Designing a minibinder for a Micromonospora SCP-2 sterol transfer family protein

How does a small protein grip a surface where arginines, acidic side chains, hydrophobic patches and exposed loop backbone lie side by side? That is the problem posed by this site on an SCP-2 sterol transfer family protein from Micromonospora. Covering nonpolar atoms is generally favorable, but polar groups that lose their water need new partners. Everything here is computed rather than measured: the complexes are models, and the binding outcomes are predictions drawn from them.

Target sequence: MADPIAEFFTALTLRHDTAVRKITGTIRCDLVADGRIEYWFVDIKDGDMDVSREKRDADCLIRADKTLFRRFVTGEGNAMVAWLGYRIYIAGRTDLFRAFERLFPGPVGARDPRNLAGGPGSLAR

Starting minibinder, 79 residues: MKRIERFGDIIIYRDDDEDITIIISGDDDLFDDDDDDDDDDYSLQVVTLRGDEILDQYYIRGISKKEFEKIYNAIIKLL

Structure prediction before any mutation:
Amino acid sequence: MADPIAEFFTALTLRHDTAVRKITGTIRCDLVADGRIEYWFVDIKDGDMDVSREKRDADCLIRADKTLFRRFVTGEGNAMVAWLGYRIYIAGRTDLFRAFERLFPGPVGARDPRNLAGGPGSLAR
Amino acid sequence: MKRIERFGDIIIYRDDDEDITIIISGDDDLFDDDDDDDDDDYSLQVVTLRGDEILDQYYIRGISKKEFEKIYNAIIKLL
Repeated sequence: MADPIAEFFTALTLRHDTAVRKITGTIRCDLVADGRIEYWFVDIKDGDMDVSREKRDADCLIRADKTLFRRFVTGEGNAMVAWLGYRIYIAGRTDLFRAFERLFPGPVGARDPRNLAGGPGSLAR
Repeated sequence: MKRIERFGDIIIYRDDDEDITIIISGDDDLFDDDDDDDDDDYSLQVVTLRGDEILDQYYIRGISKKEFEKIYNAIIKLL
């Protein structure tokens, strides 16, 4: 019943996220499914985000299979890994993609990297 | 068969013999000037892959530059 992609984008309009507080720019997500493209347009101004379904040119284009993008918004995938593995297409301002990636929920089961640095034995000697 | 590559601000460690890839991504001061209003804006992501499969993930955000550098340097030493 719930559409997690629509929930993700709708929730963006309701929050002021410190991850993008110094970011101004536009992102268009082209989500490909069954030979069709679904458009999501995100306008970011100093942490304030407006979302629409307009097909407008943006500073950053993100194009991905809809099924793959769903995994990003549910924390079951990793957008950076997909980008480096050529599973998604990024054009324009890639710094906006990196900022946008921070808006996805943290990966399911992700651990605190301070355990690598401060854990017993790993850095003590 | 071990090597380190850079892709922008991303460091990729590859061990061809074990089919292991470790990706280290730090999000520091891309838009920052040397101003002290960004004390806790740093983030770090570490992902371990075997082939195309994610085996392990580390993620943290909202840490200071000093804490970021401490963690980052510790991770590099483990490679």

In the starting model, the binder's first four strands cover target M80, V81, W83 and L84. Strand 5 runs along a target loop and pairs with the backbone of its R111, while the binder's helix meets target P113, R114 and L116. Each candidate is made from the best design so far, called the baseline, and compared with it. Mutations always refer to the binder.

1. Would L30P with L44N be a gain or a loss for binding? Result: A large predicted loss, so the baseline stays. Binder L44, on strand 4, rests against target P113 in the baseline, while loop residue L30 has no lasting target contact. The candidate cannot be placed reliably, so its contacts are unknown. A polar asparagine may be a poor partner for the target's proline ring, but the new binder proline could also distort its loop.

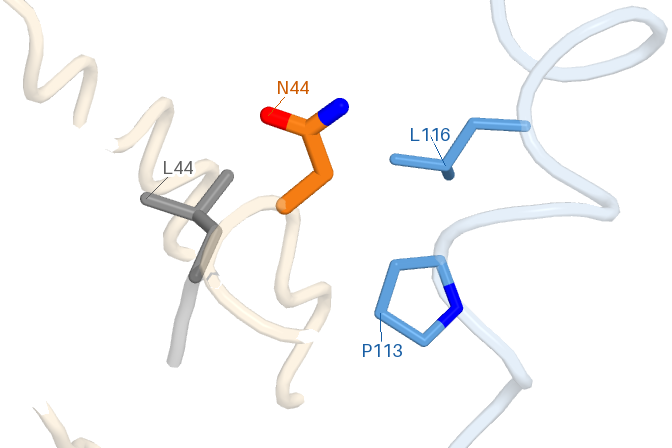
L44N near target P113 and L116, with the old side chain gray, the new one orange and target residues blue. In every panel, a dashed line is a polar contact in that particular model; a bond that most other predictions lack is treated as absent in the text.

2. How would you describe the impact of D27Q, D56E and R61T? Result: Negligible, by prediction, and none is kept. Binder loop residue 27 trades its salt bridge with target R102 for simple contact. On strand 5, E56 only grazes target R111, which D56 paired with, and T61 loses the arginine's salt bridge to target D17 and hydrogen bond to the R102 backbone. Binder V46 newly meets target L116. These charge pairs seem dispensable, perhaps because water competes well for them.

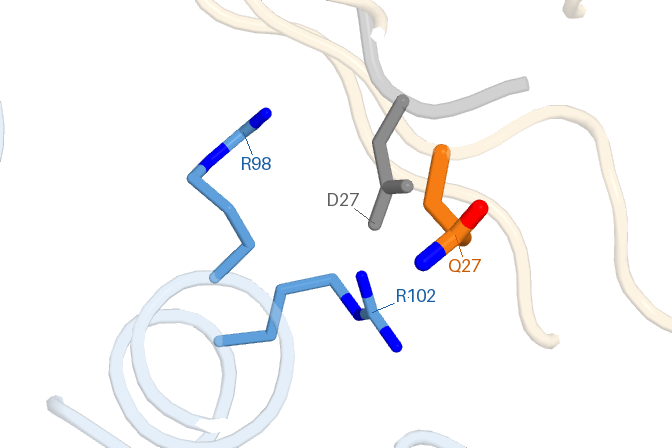
D27Q beside target R98 and R102.

3. If F31S and I71F were the only differences from the baseline, would binding remain the same? Result: No, it is predicted to decrease, and both are dropped. Serine removes the contact between binder loop residue F31 and the target's I23. On the binder helix, I71 touches target P113 and R114, whereas F71 keeps only R114. Lost nonpolar contact at either position could explain the decline, even though binder V46 gains contact with target L116.

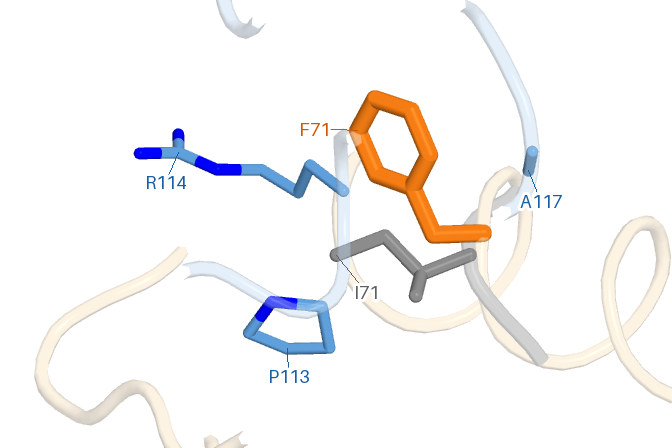
I71F with target P113, R114 and A117.

4. What is the binding outcome of S25G, Q45N and I60A? Result: No meaningful shift is predicted, and the baseline stands. On strand 3, S25 lies against target M80, while G25 just brushes M80 and R98. On strand 4, N45 preserves the glutamine's hydrogen bonds to target N78 and E101 and its contact with M80. On strand 5, A60 keeps target P113 but loses R114. Binder I10 also reaches target W83. The shorter side chains appear to retain enough of the interface.

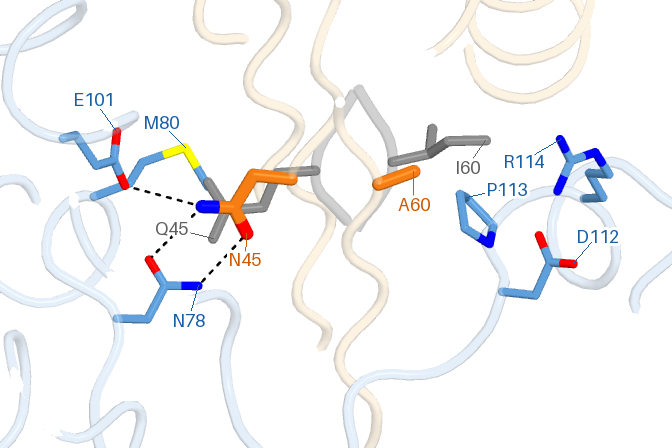
Q45N and I60A with target N78, M80, E101, P113 and R114.

5. Judge the candidate with L30I, L44A and Y58I: does binding drop? Result: Yes, predicted binding drops steeply, and the candidate is discarded. In the baseline, Y58 on strand 5 hydrogen-bonds to target R111 and lies across R111, D112, P113 and L116. Binder L44 also covers target P113, while L30 has no steady partner. No trustworthy arrangement emerges after mutation. Shrinking both side chains around the target proline plausibly removes an anchor, though their effects cannot be separated.

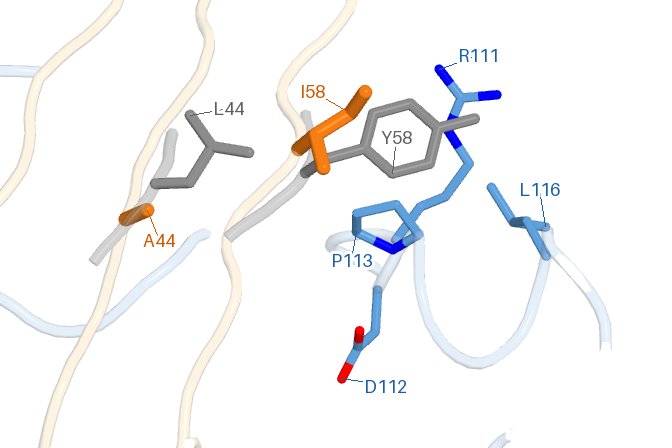
Y58I and L44A with target R111, D112, P113 and L116.

6. Do F31V, Q57H and Y58F weaken or strengthen the association? Result: They greatly weaken it in the prediction, and none is kept. Baseline Q57, on strand 5, hydrogen-bonds to target N78, touches P107 and A110, and pairs backbone to backbone with R111. The new complex is too uncertain to read. Histidine may not reproduce the glutamine's geometry, F58 lacks the tyrosine's hydrogen-bonding hydroxyl, and V31 offers less surface to target I23. Any of these could contribute.

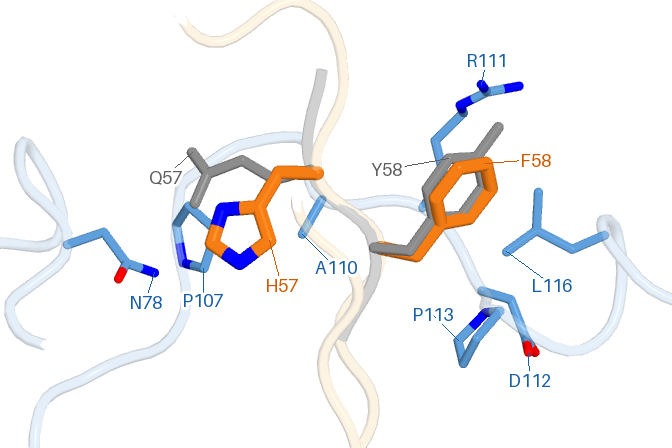
Y58F and Q57H with target N78, P107, A110, R111 and P113.

7. Would E18D with T21I be a gain or a loss? Result: A predicted loss, leaving the baseline unchanged. Binder position 18 is in a loop and position 21 is on strand 3. Neither holds a steady target contact before or after mutation, so the contacts do not explain this outcome.

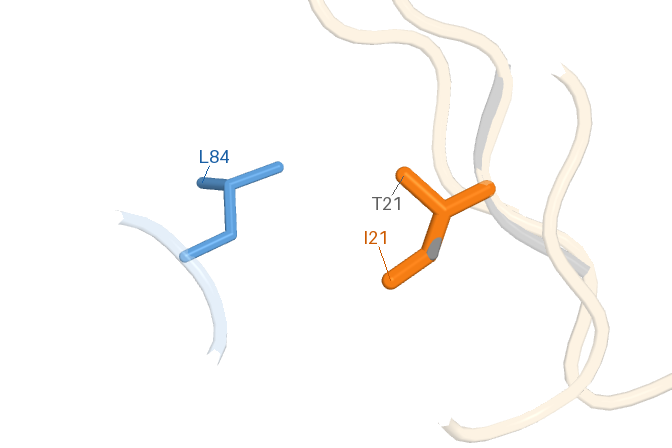
T21I with target L84, the old binder laid onto the new pose.

8. How would you describe the impact of F7M, Y58R and Y59Q? Result: Negative, by prediction, so all are dropped. On strand 1, M7 keeps target L84 but loses W83. Binder R58 covers the same residues as the tyrosine, but replaces the hydrogen bond to target R111 with a nearby like charge. Its neighbor Q59 keeps the backbone pairing but leaves target G106 and P107. The binder shifts, breaking Q57's backbone bond to target R111 and R61's salt bridge to target D17. Repulsion and lost aromatic contact are both plausible causes.

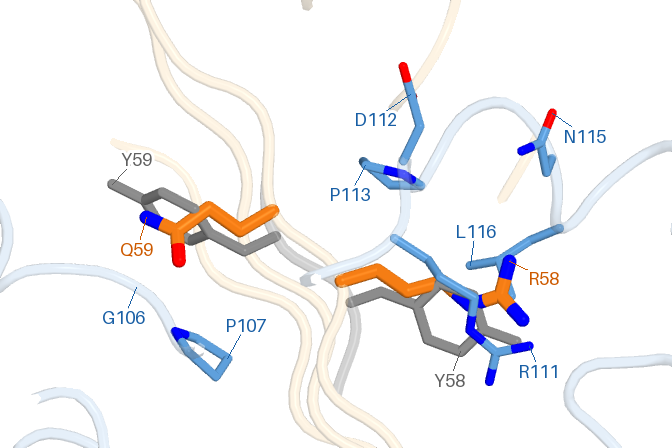
Y58R and Y59Q with target G106, P107, R111, P113 and L116.

9. If Y58F and Y59D were the only differences from the baseline, would binding remain the same? Result: No, it is expected to fall sharply, and neither is kept. Both baseline tyrosines lie along the target loop, and without them the model finds no dependable placement. F58 lacks the hydroxyl, while D59 puts a charge where a ring covered target G106 and P107. Aspartate is also a poor strand former, so it may undermine the backbone pairing with target R111.

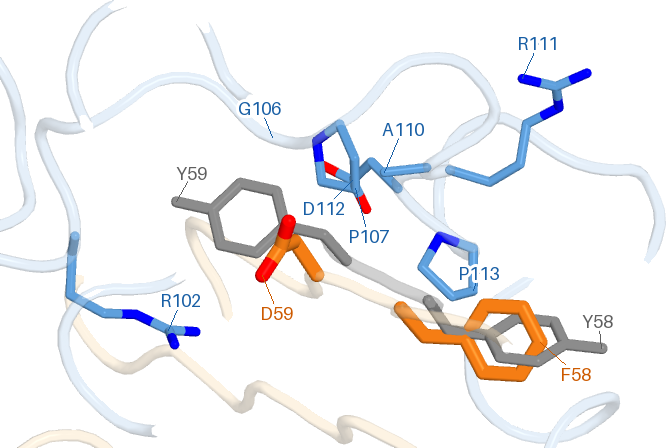
Y58F and Y59D with target G106, P107, R111, D112 and P113.

10. What is the binding outcome of D37W with S43T? Result: A predicted improvement, and both enter the baseline. Binder loop position 37 has no persistent target contact as either aspartate or tryptophan. On strand 4, position 43 only skims target R102 before and after. The contacts do not account for the gain. Threonine's preference for strands might help, but neither mutation can be credited alone.

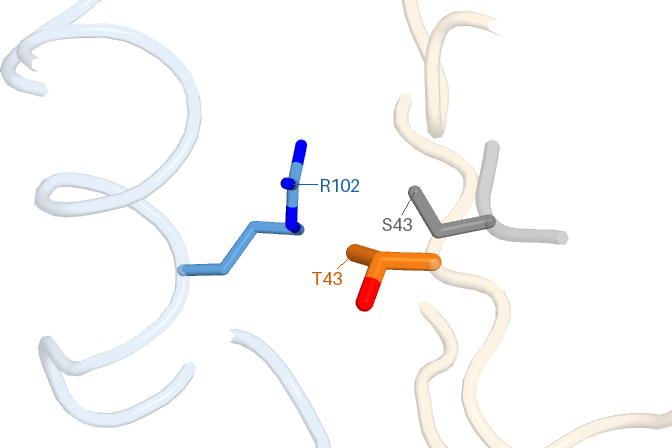
S43T beside target R102.

11. Judge the candidate with D56P and Y58A: does binding drop? Result: Yes, computed binding drops a long way, and the baseline stays. Binder P56 loses the salt bridge to target R111. A58 touches target R111, P113 and L116 but lacks the tyrosine's hydrogen bond to R111. Binder D39 also loses its salt bridge to target R21, and Q57 its contact with target A110. Since candidate 2 tolerates losing the D56 salt bridge, likelier causes are proline disturbing strand 5, removal of the tyrosine, or both.

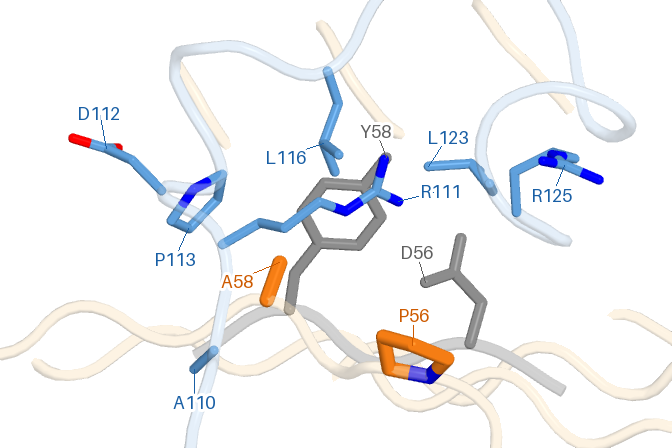
Y58A and D56P with target A110, R111, P113 and L116.

12. Do S25G and G62D weaken or strengthen the association? Result: They strengthen it in the prediction, and both are carried forward. Binder S25, which hydrogen-bonds to target R98 in the current baseline, becomes a glycine in faint contact with M80 and R98. On strand 5, D62 makes a hydrogen bond to target T18 where glycine had no partner, and binder I12 gains contact with target L84. The new bond is an attractive explanation, since S25G also appears in the neutral candidate 4, but neither mutation is tested alone.

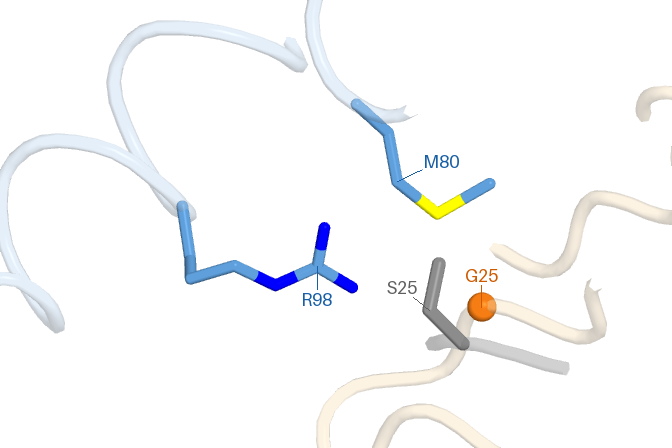
S25G with target M80 and R98.

13. Would L30F with Y59H be a gain or a loss? Result: Neither is predicted, and the baseline stands. Binder position 30 still has no regular target partner. H59 retains the tyrosine's contacts with target G106 and P107 and its backbone bond to R111, suggesting that another flat ring can do the same job. Elsewhere, binder F7 meets target W83 and binder D36 forms a salt bridge with target K22, without evident net benefit.

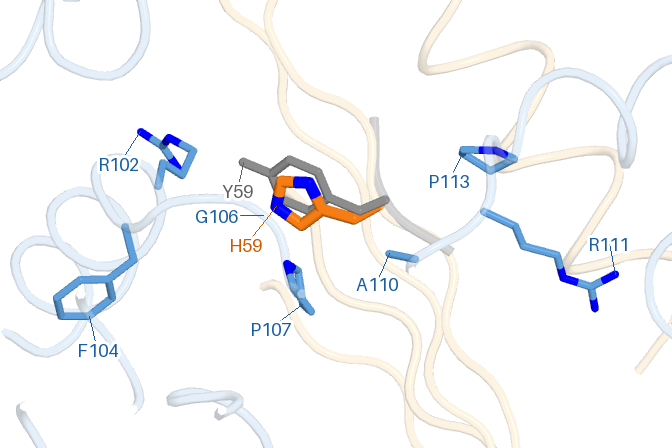
Y59H with target G106, P107 and R111.

14. How would you describe the impact of D27Y with Y59L? Result: Negligible in the model, so neither is adopted. Binder Y27 gives up the salt bridge to target R102. L59 leaves target G106 and P107 but preserves the backbone bond to R111. Binder R61 trades its salt bridge with target D17 for hydrogen bonds to the F104 and P105 backbone, and binder I54 reaches target V81. A ring at position 59 thus appears optional, although these new contacts may compensate for it.

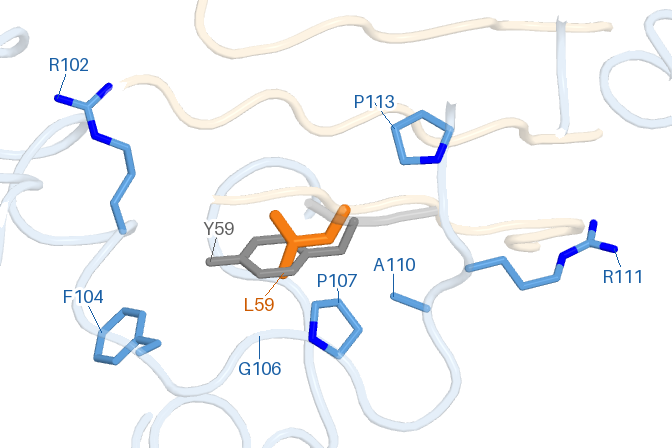
Y59L with target F104, G106, P107 and R111.

15. If Q45M and Q57V were the only differences from the baseline, would binding remain the same? Result: No, a large decrease is predicted, and both are rejected. Binder M45 touches target N78 and M80 but loses the hydrogen bonds to N78 and E101. V57 keeps its backbone pairing and contacts with target P107 and A110, yet also loses its hydrogen bond to N78. Binder I10 and I23 lose target W83 and M80, respectively. A reasonable inference is that covering the target's polar groups without supplying partners is costly.

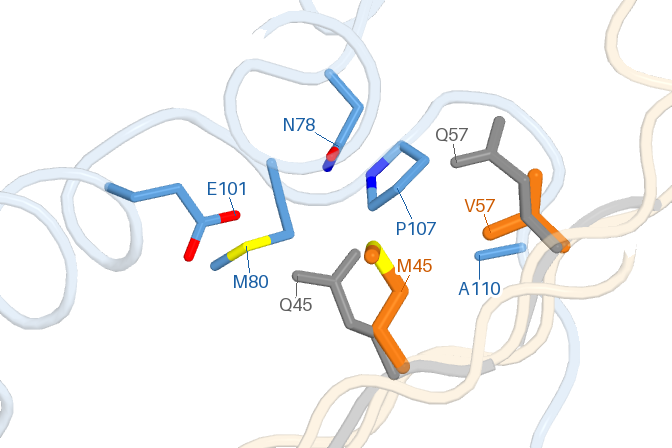
Q57V and Q45M with target N78, M80, E101, P107 and A110.

16. What is the binding outcome of I23L, D27N and A74E? Result: A predicted improvement, and all three join the baseline. On binder strand 3, L23 keeps the isoleucine's contacts with target M80 and L84 and adds V81, while binder F7 regains target W83. N27 rests against target R102 in place of a salt bridge, and helix residue E74 touches target A117 as alanine did. Leucine branches farther from the backbone and may fit the hydrophobic patch better, though its contribution is not isolated.

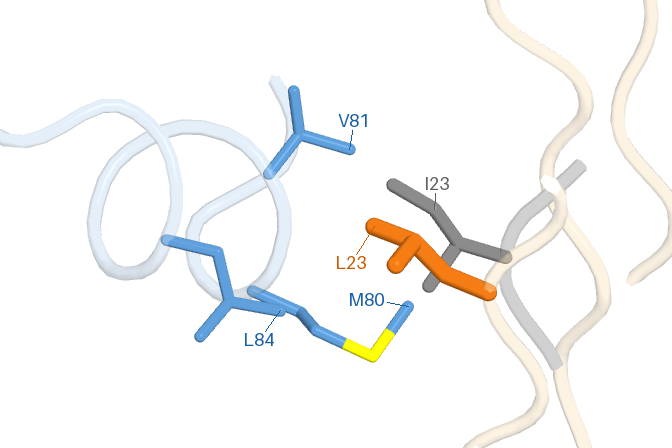
I23L with target M80, V81 and L84.

17. Judge the candidate with Q45E, F68Q and E74K: does binding drop? Result: Yes, predicted binding drops heavily, and the baseline stays. Binder E45 keeps its hydrogen bond to target N78 and contact with M80, and gains a salt bridge to R98, but now faces E101 as a like charge. K74 loses target A117, binder L44 loses target P113, and binder R61 loses target D17. Helix position 68 has no steady target contact in either form. Charge repulsion or a disturbed binder fold could be responsible.

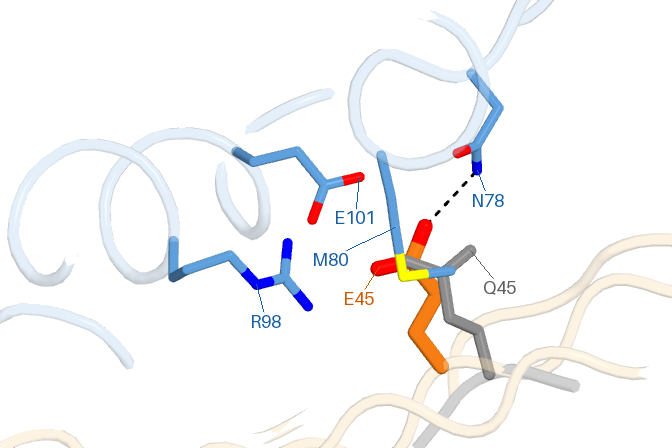
Q45E with target N78, M80, R98 and E101.

18. Do Q45E, K70Q and E74K weaken or strengthen the association? Result: Neither, by prediction, and they are not kept. Binder E45 again swaps the hydrogen bond to target E101 for a like-charge approach and a salt bridge to R98, and K74 again leaves target A117. Helix position 70 has no lasting target contact either way. Binder T48 gains a hydrogen bond to the backbone of target L123, and binder L78 meets target G119. Because Q45E and E74K are tolerated here, F68Q becomes the main suspect in candidate 17, perhaps because phenylalanine supports the binder's core. Compensation by K70Q remains possible.

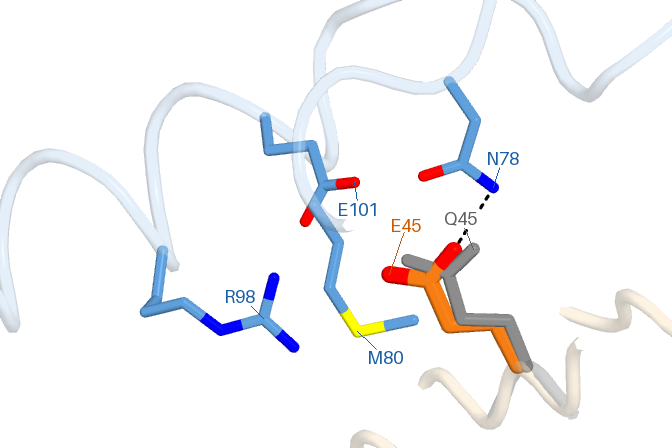
Q45E among target N78, M80, R98 and E101.

The best design overall is candidate 16, which carries I23L, S25G, D27N, D37W, S43T, G62D and A74E. It is predicted to bind far better than the starting design, and its interface is modelled with confidence.

Final sequence: MKRIERFGDIIIYRDDDEDITILIGGNDDLFDDDDDWDDDDYTLQVVTLRGDEILDQYYIRDISKKEFEKIYNEIIKLL

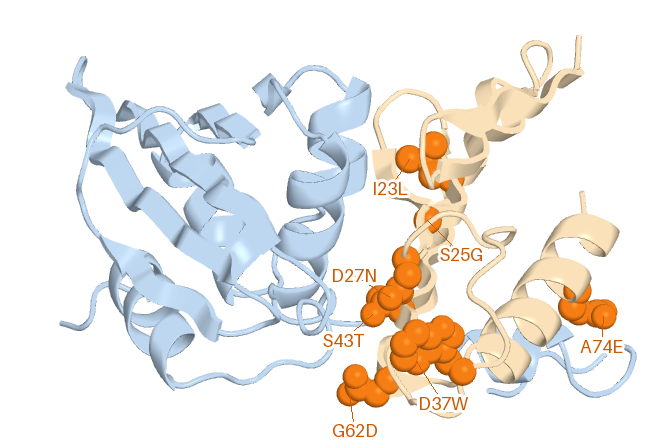
The whole final complex, with the target pale blue, the binder pale orange and side chains that differ from the start shown as orange spheres.

What does this target want from a binder? The predictions favor an intact strand 5, with binder positions 57 and 59 paired to the backbone of target R111. They favor tyrosine at 58, which combines a hydrogen bond with broad contact along the target loop. Every candidate that replaces it fares worse, although always alongside other mutations. Position 59 is more forgiving, accepting histidine or leucine. Around target P113, the preferred designs keep binder L44 and I71, while position 60 tolerates alanine.

Over target M80, V81, W83 and L84, the predictions favor nonpolar side chains, supplied by binder F7, I10, L23 and V47. Beside that patch, target N78 appears to need hydrogen-bonding partners: glutamine at binder 57, and glutamine, asparagine or glutamate at 45. Binder D62, which reaches target T18, accompanies a predicted gain, as do W37 and T43 for less clear reasons. The salt bridges from binder positions 27, 56 and 61 look replaceable.

The changes to avoid, judging from combined mutations, are proline at binder position 56, positive charge at 58, aspartate or glutamine at 59, small or polar residues at 44, and nonpolar replacements at both 45 and 57. The predictions also favor keeping binder F31, which meets target I23 in the starting model, and F68, which may matter without touching the target at all.